A leucine flanked by two glycines sits in a loop of uS8, a protein of the bacterial small ribosomal subunit. That loop and its surroundings were the target site for a helical minibinder of 64 residues.

Target sequence: MLTDPIADMLTRIRNAHLALHKEVSVPRSKMKEALAAILKEEGYITDFKMEESSIVIELKYFKGKPVISGLKRISKSGRRVYVGSTDIPRVQNGLGICILSTSSGVLEGTNARSKNVGGELLCEIW

Starting binder: MDYYEAYRELRAELEELFEKRPRPEAEKVAKKVRKRFLRYYGERPDNREEKKQELLRIIREAMQ

Backbone model:
Amino acid sequence: MLTDPIADMLTRIRNAHLALHKEVSVPRSKMKEALAAILKEEGYITDFKMEESSIVIELKYFKGKPVISGLKRISKSGRRVYVGSTDIPRVQNGLGICILSTSSGVLEGTNARSKNVGGELLCEIW
Amino acid sequence: MDYYEAYRELRAELEELFEKRPRPEAEKVAKKVRKRFLRYYGERPDNREEKKQELLRIIREAMQ
């Protein structure tokens, strides 16, 4: 049963990195597209392409090691986590990021705080 | 030099920065350091110490 599509996406990325795959495919959605866009903007993936039913994510490596060191799902379908703008966490003392679903859209944590918006804390990346 | 060792050193210095400076200022510095670290990651083995020291200097200067 697929009860958490975001967790599924993160797991597919994690597994693809362990296998040193060039790409990973995930089922398409607007939420996952927004997540991929942030990962590209922040430099964690090389690129992504929207296809008819999937998103193809081009994984990024330097010298055979994944650029993404860790992925953590925070808010889960069975246990949602919401934070105000002042409670947005500092991931890895600033060397990582978090991603939120807010009333202003899906935002990286420092961008959400600069806009004074909080929301559902989706995941942390480092 | 291990990427993870540099990562840990930078993280420790950033922790001190966040204790000493207002969060908006510290976040700007941390974002700059993060983006440069991601760009330098794996770039050249023989200059990784120099690049690490550059990033540490950016953090330390921001605490002044």
């Amino acid at each position: 049963m697929l009860t958490d599509p975001i967790a599924d996406m993160l797991t597919r990325i994690r597994n693809a990195h362990l296998a040193l795959h060039k790409e990973v495919s995930v089922p398409r959605s607007k939420m996952k597209e927004a997540l991929a866009a942030i990962l590209k903007e922040e430099g964690y993936i090389t690129d992504f392409k929207m296809e008819e039913s999937s998103i193809v994510i081009e994984l990024k490596y330097f010298k055979g090691k994944p650029v993404i060191s860790g992925l953590k799902r925070i808010s889960k379908s069975g246990r949602r986590v919401y934070v105000g703008s002042t409670d947005i966490p500092r991931v890895q003392n600033g060397l990582g990021i978090c991603i939120l679903s807010t009333s202003s859209g899906v935002l990286e944590g420092t961008n959400a705080r600069s806009k004074n918006v909080g929301g559902e804390l989706l995941c942390e990346i480092w | 030099m291990d990427y993870y060792e540099a990562y840990r050193e930078l993280r420790a210095e950033l922790e001190e920065l966040f204790e000493k400076r207002p969060r908006p200022e510290a976040e700007k510095v941390a974002k700059k350091v993060r983006k440069r670290f991601l760009r330098y990651y794996g770039e050249r083995p023989d200059n990784r110490e120099e690049k690490k020291q550059e990033l540490l200097r950016i953090i330390r200067e921001a605490m002044q």

Every structure and change in binding described here was computed, not measured. Each mutant was compared with its parent, the best design up to that point, and all edits were in the binder.

## Mutant 1: positions 7 and 30

With Y to S at position 7 and A to Y at position 30, the binder was predicted to perform far worse than the parent. Its Y7, in helix 1, had rested against target Q92 and L95, and A30, in helix 2, against target G94. The mutant could not be placed reliably. A tyrosine may not fit where alanine met the loop, though neither edit was isolated. Both were dropped.

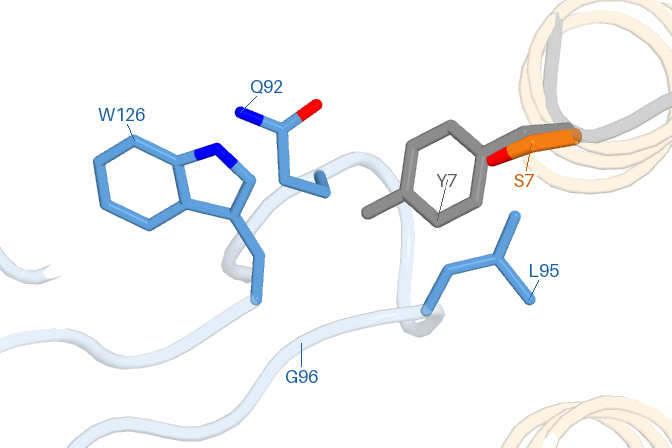
Y to S at position 7, overlaid on the parent's pose near target Q92, L95 and W126, with the old side chain gray, the new one orange and target residues blue. Each close-up shows one of several predicted models, with close polar atoms joined by dashes; some don't hold up in repeat predictions, and the text doesn't count them.

## Mutant 2: positions 10 and 42

With L to V at position 10 and G to Y at position 42 in place, modelled binding was about the same. The valine in helix 1 met target L95 more fully, while the tyrosine in helix 2 reached target K60, where glycine had only grazed F62 and K63. The added contact brought no evident benefit, and the parent stayed.

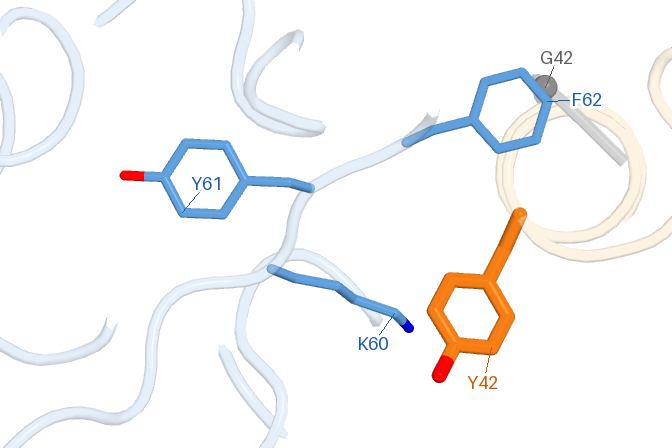
G to Y at position 42 near target K60, Y61 and F62, with the parent overlaid on the mutant's pose.

## Mutant 3: positions 23 and 34

R to W at position 23 and R to I at position 34 were expected to weaken binding greatly. In the parent's helix 2, R23 hydrogen-bonded to the backbone of target I88. Binder R34 formed a salt bridge with target E42, bonded to the G94 backbone and lay along L95, G96 and I97. Hydrophobic replacements probably could not sustain this polar network. No dependable pose emerged, and both arginines stayed.

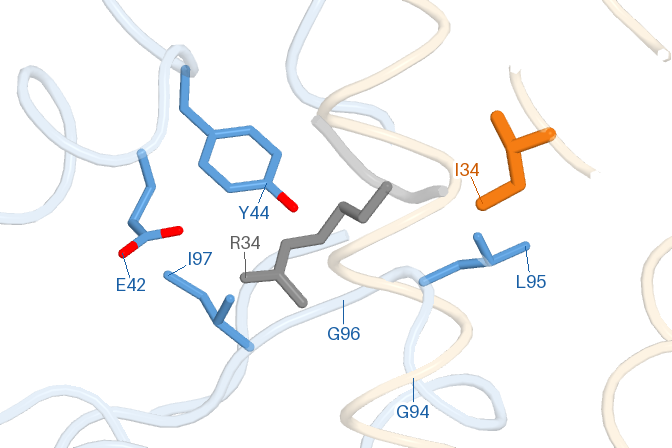
R to I at position 34, overlaid on the parent's pose near target E42, Y44 and G94 to I97.

## Mutant 4: positions 14 and 41

After L to S at position 14 and Y to L at position 41, predicted binding improved over the parent. In helix 1, serine kept leucine's contacts with target N93 and L95 and added a hydrogen bond to the N93 backbone, a natural partner for a small hydroxyl side chain. In helix 2, the new leucine touched target V67 as well as F62. Binder Y3 and Y7 also gained bonds to the target backbone. Either edit could have been responsible, and both were carried forward.

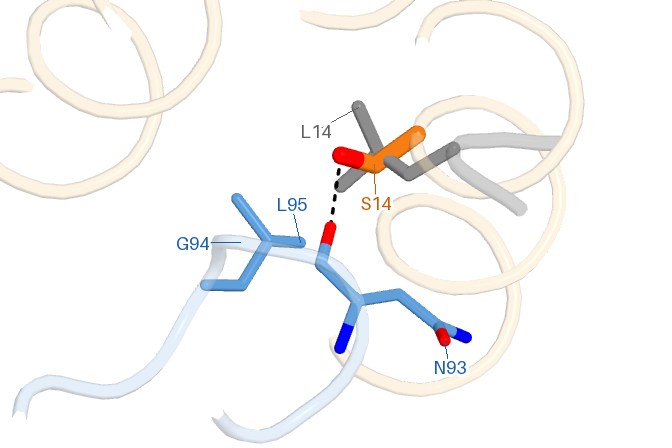
L to S at position 14 beside target N93, G94 and L95.

## Mutant 5: positions 7 and 14

The form with Y to M at position 7 and S to W at position 14 was computed to perform far worse than the parent. It lacked the two hydroxyls that had bonded to the backbone of target L95 and N93, and its placement was uncertain. Tryptophan may also have been too bulky so near the loop. Neither edit was kept.

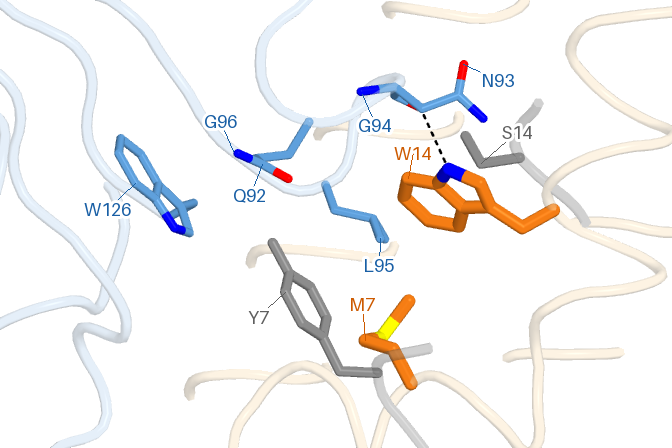
S to W at position 14 and Y to M at position 7, with target Q92 to G96 and W126.

## Mutant 6: positions 45 and 48

With P to Y at position 45 and R to S at position 48 in place, the binder was predicted to bind better. Its R48, in helix 3, had sat near target K63, so serine may have relieved repulsion between positive charges. At position 45, in a binder loop, neither residue made steady contact, leaving any contribution there unexplained. This mutant became the parent.

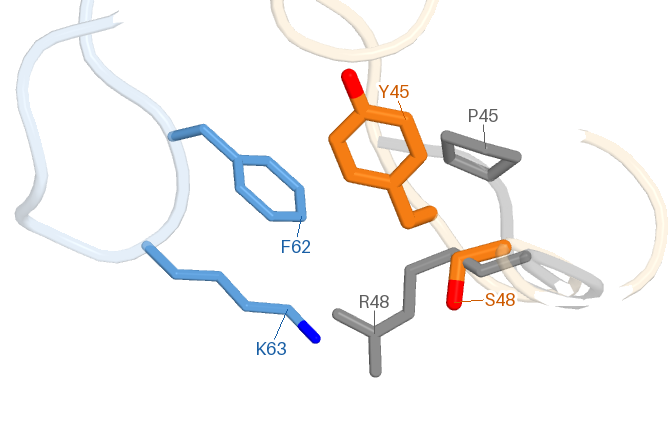
R to S at position 48 and P to Y at position 45, with target F62 and K63.

## Mutant 7: positions 14 and 38

S to M at position 14 and L to F at position 38 were expected to weaken binding sharply. Methionine still touched target N93 and L95 but lost serine's hydrogen bond. Phenylalanine, in helix 2, extended leucine's contacts with target G43 and Y44 to E42 and V67, while binder R34 lost its packing against target L95 and G96. The larger side chains may have disturbed the fit around the loop, and the parent was retained.

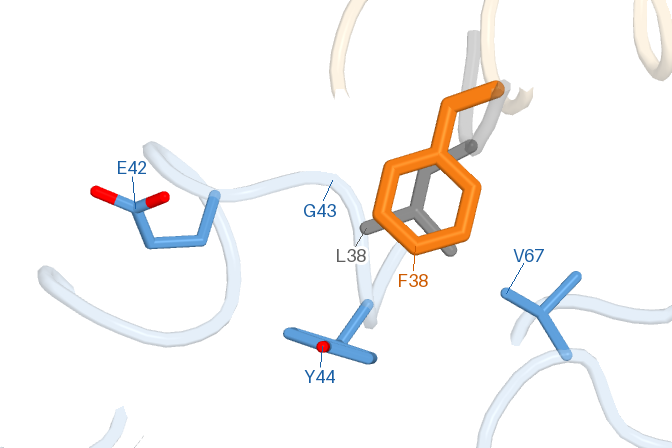
L to F at position 38 among target E42, G43, Y44 and V67.

## Mutant 8: positions 11 and 18

After R to E at position 11 and F to Y at position 18, both in helix 1, computed binding held about steady. Glutamate gave up arginine's hydrogen bonds but lay against target Q92 and N93. Tyrosine covered target R90, N93 and G94 just as phenylalanine had. This face apparently tolerated some variation, but the edits were not adopted.

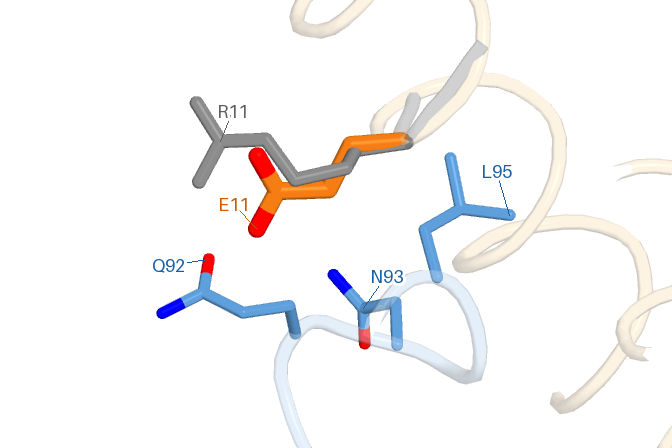
R to E at position 11 near target Q92, N93 and L95.

## Mutant 9: positions 34 and 35

The mutant with R to W at position 34 and K to A at position 35 fared far worse than the parent in the prediction. Both positive side chains had contacted target E42, and without them no trustworthy complex was obtained. Losing the partners of this acidic residue was a likely cause. The edits were discarded.

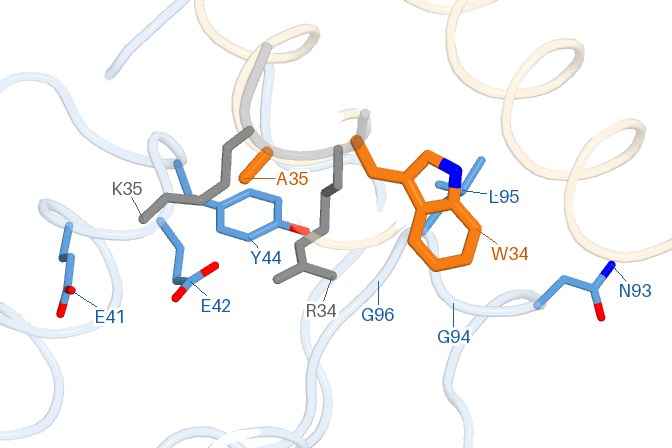
R to W at position 34 and K to A at position 35, overlaid on the parent's pose near target E41, E42, Y44 and N93 to G96.

## Mutant 10: positions 14 and 45

With S to Y at position 14 and Y to F at position 45 in place, modelled binding was much poorer. The new tyrosine touched target L95 but lost N93, and binder Y7 lost its bond to the L95 backbone. Position 45 had no steady contact before or after, so crowding at position 14 seemed the likelier explanation. The parent stayed.

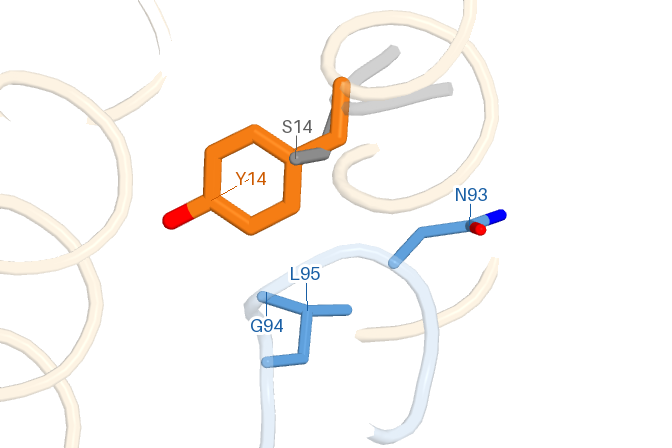
S to Y at position 14 beside target N93, G94 and L95.

## Mutant 11: positions 4 and 44

Y to L at position 4 and R to G at position 44 were expected to improve binding. In helix 1, tyrosine had leaned on target K65, whereas leucine only brushed S69. In the binder's loop, glycine just reached target F62, where arginine had made no lasting contact. These contacts did not explain the gain. Both edits were carried forward.

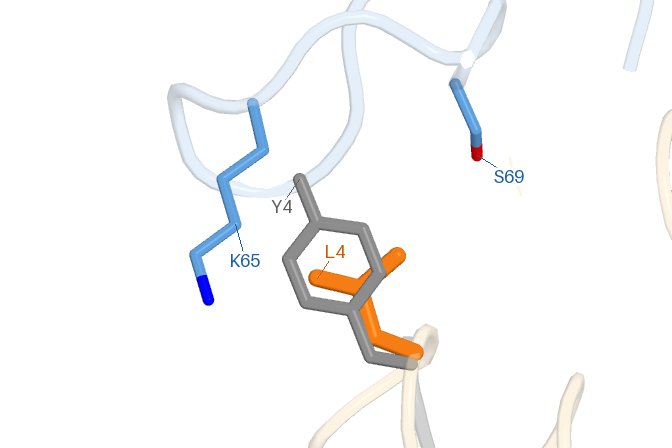
Y to L at position 4 near target K65 and S69.

## Mutant 12: positions 15 and 45

After E to K at position 15 and Y to P at position 45, predicted binding deteriorated markedly. Lysine, in helix 1, made less contact with target N93 than glutamate had, and proline lost tyrosine's faint touch on target F62. Binder Y3 and Y7 also lost contacts, although others appeared elsewhere. Proline restricts the backbone and may have altered how the helices sat. The pair was rejected.

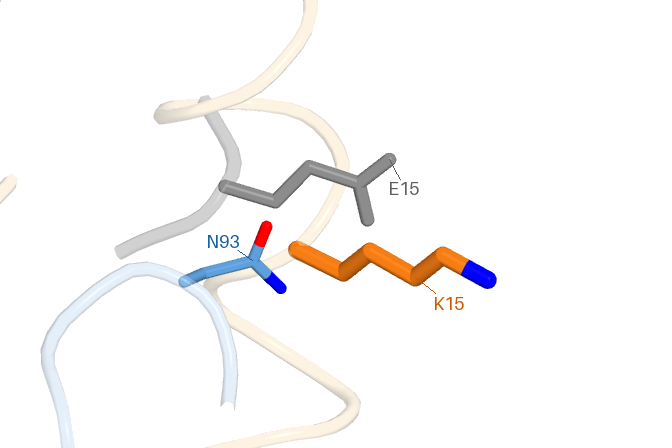
E to K at position 15 beside target N93.

## Mutant 13: positions 15 and 48

The form with E to K at position 15 and S to L at position 48 was predicted to outperform the parent. Lysine maintained contact with target N93, while leucine gave helix 3 a hydrophobic contact with target F62 that serine had lacked. Binder K31 also gained a salt bridge to target E108. Since the same lysine appeared in mutant 12, the opposite outcomes pointed to the accompanying edits. This mutant became the parent.

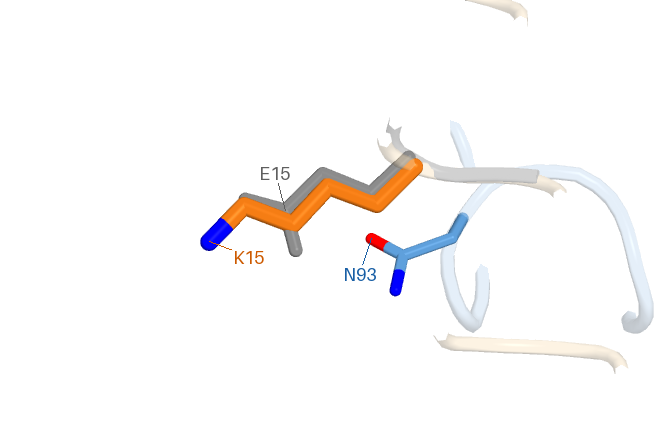
E to K at position 15, shown with target N93.

## Mutant 14: positions 7 and 33

With Y to L at position 7 and V to I at position 33 in place, the binder was modelled to bind about equally well. Leucine lost tyrosine's contacts with target L95 and W126, including the backbone hydrogen bond, while isoleucine in helix 2 met L95 more fully than valine had. The effects may have cancelled, or binder Y7 may have mattered less than its contacts suggested. The parent was kept.

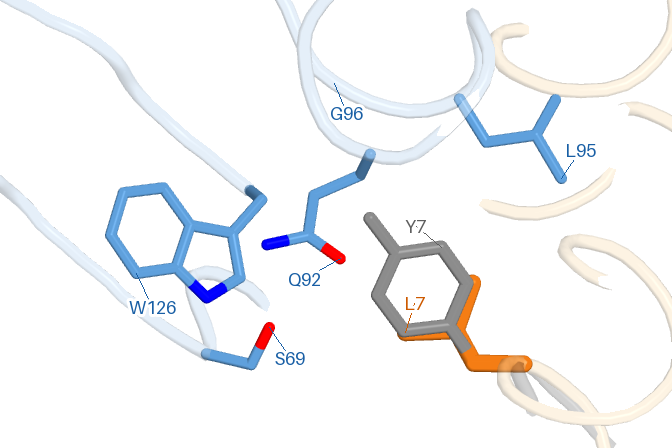
Y to L at position 7 near target S69, Q92, L95, G96 and W126.

## Mutant 15: positions 15 and 34

K to E at position 15 and R to D at position 34 were expected to weaken binding severely. No reliable arrangement of the complex was found. Earlier parents had carried glutamate at position 15, beside target N93, so suspicion fell on the aspartate. It is much shorter than arginine and would bring a negative charge toward target E42. Neither edit was retained.

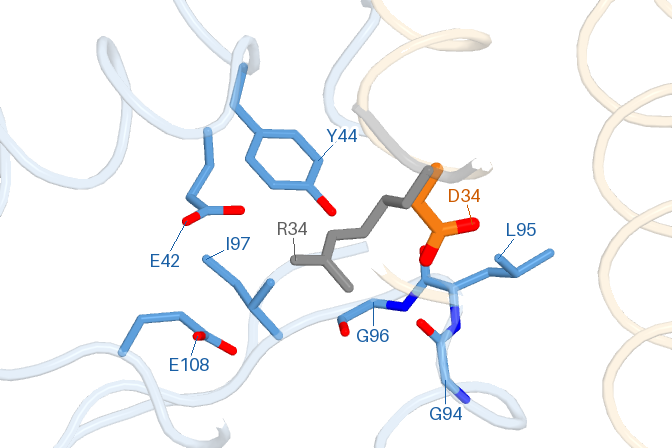
R to D at position 34, overlaid on the parent's pose near target E42, Y44, G94 to I97 and E108.

## Mutant 16: positions 41 and 48

After L to K at position 41 and L to I at position 48, computed binding fell far below the parent's. Both positions lost contact with target F62, although lysine still touched V67, and binder Y3 lost its bonds to the backbone of target P66 and V67. A charge and a differently branched side chain probably suited this hydrophobic patch less well than two leucines. The parent stood.

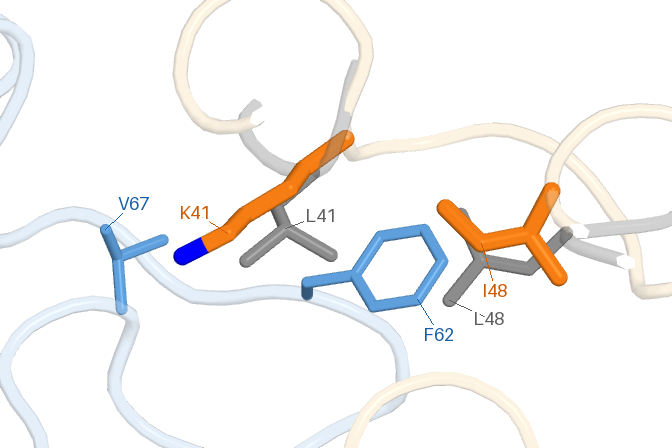
L to K at position 41 and L to I at position 48, with target F62 and V67.

## The final design and the target's preferences

Mutant 13 was the best overall and was predicted to bind far better than the start. It differed from the start in carrying L4, S14, K15, L41, G44, Y45 and L48.

Final binder: MDYLEAYRELRAESKELFEKRPRPEAEKVAKKVRKRFLRYLGEGYDNLEEKKQELLRIIREAMQ

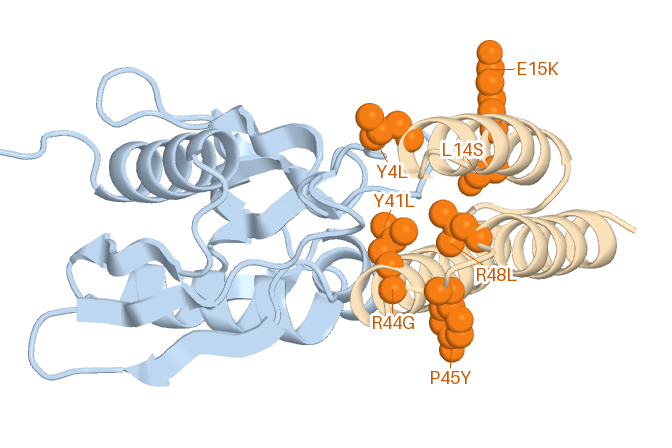
The whole final complex, with the target pale blue, the binder pale orange and side chains that differ from the start as orange spheres.

The predictions favored a binder that fitted closely around the target's N93 to G96 loop and hydrogen-bonded to its backbone. That meant a small polar serine at binder position 14 and arginine at position 34, which also paired with target E42. Every mutant that enlarged that serine or replaced that arginine did far worse, as did those with aromatic residues at positions 30 or 38, although each carried a second edit.

At target F62 and V67, the predictions favored leucines at binder positions 41 and 48, with binder Y3 bonding to the nearby target backbone. Binder positions 7, 11 and 18 allowed some substitution. Besides crowding the target's loop, the features to avoid appeared to be positive charge at binder positions 41 or 48 and, less certainly, proline at position 45.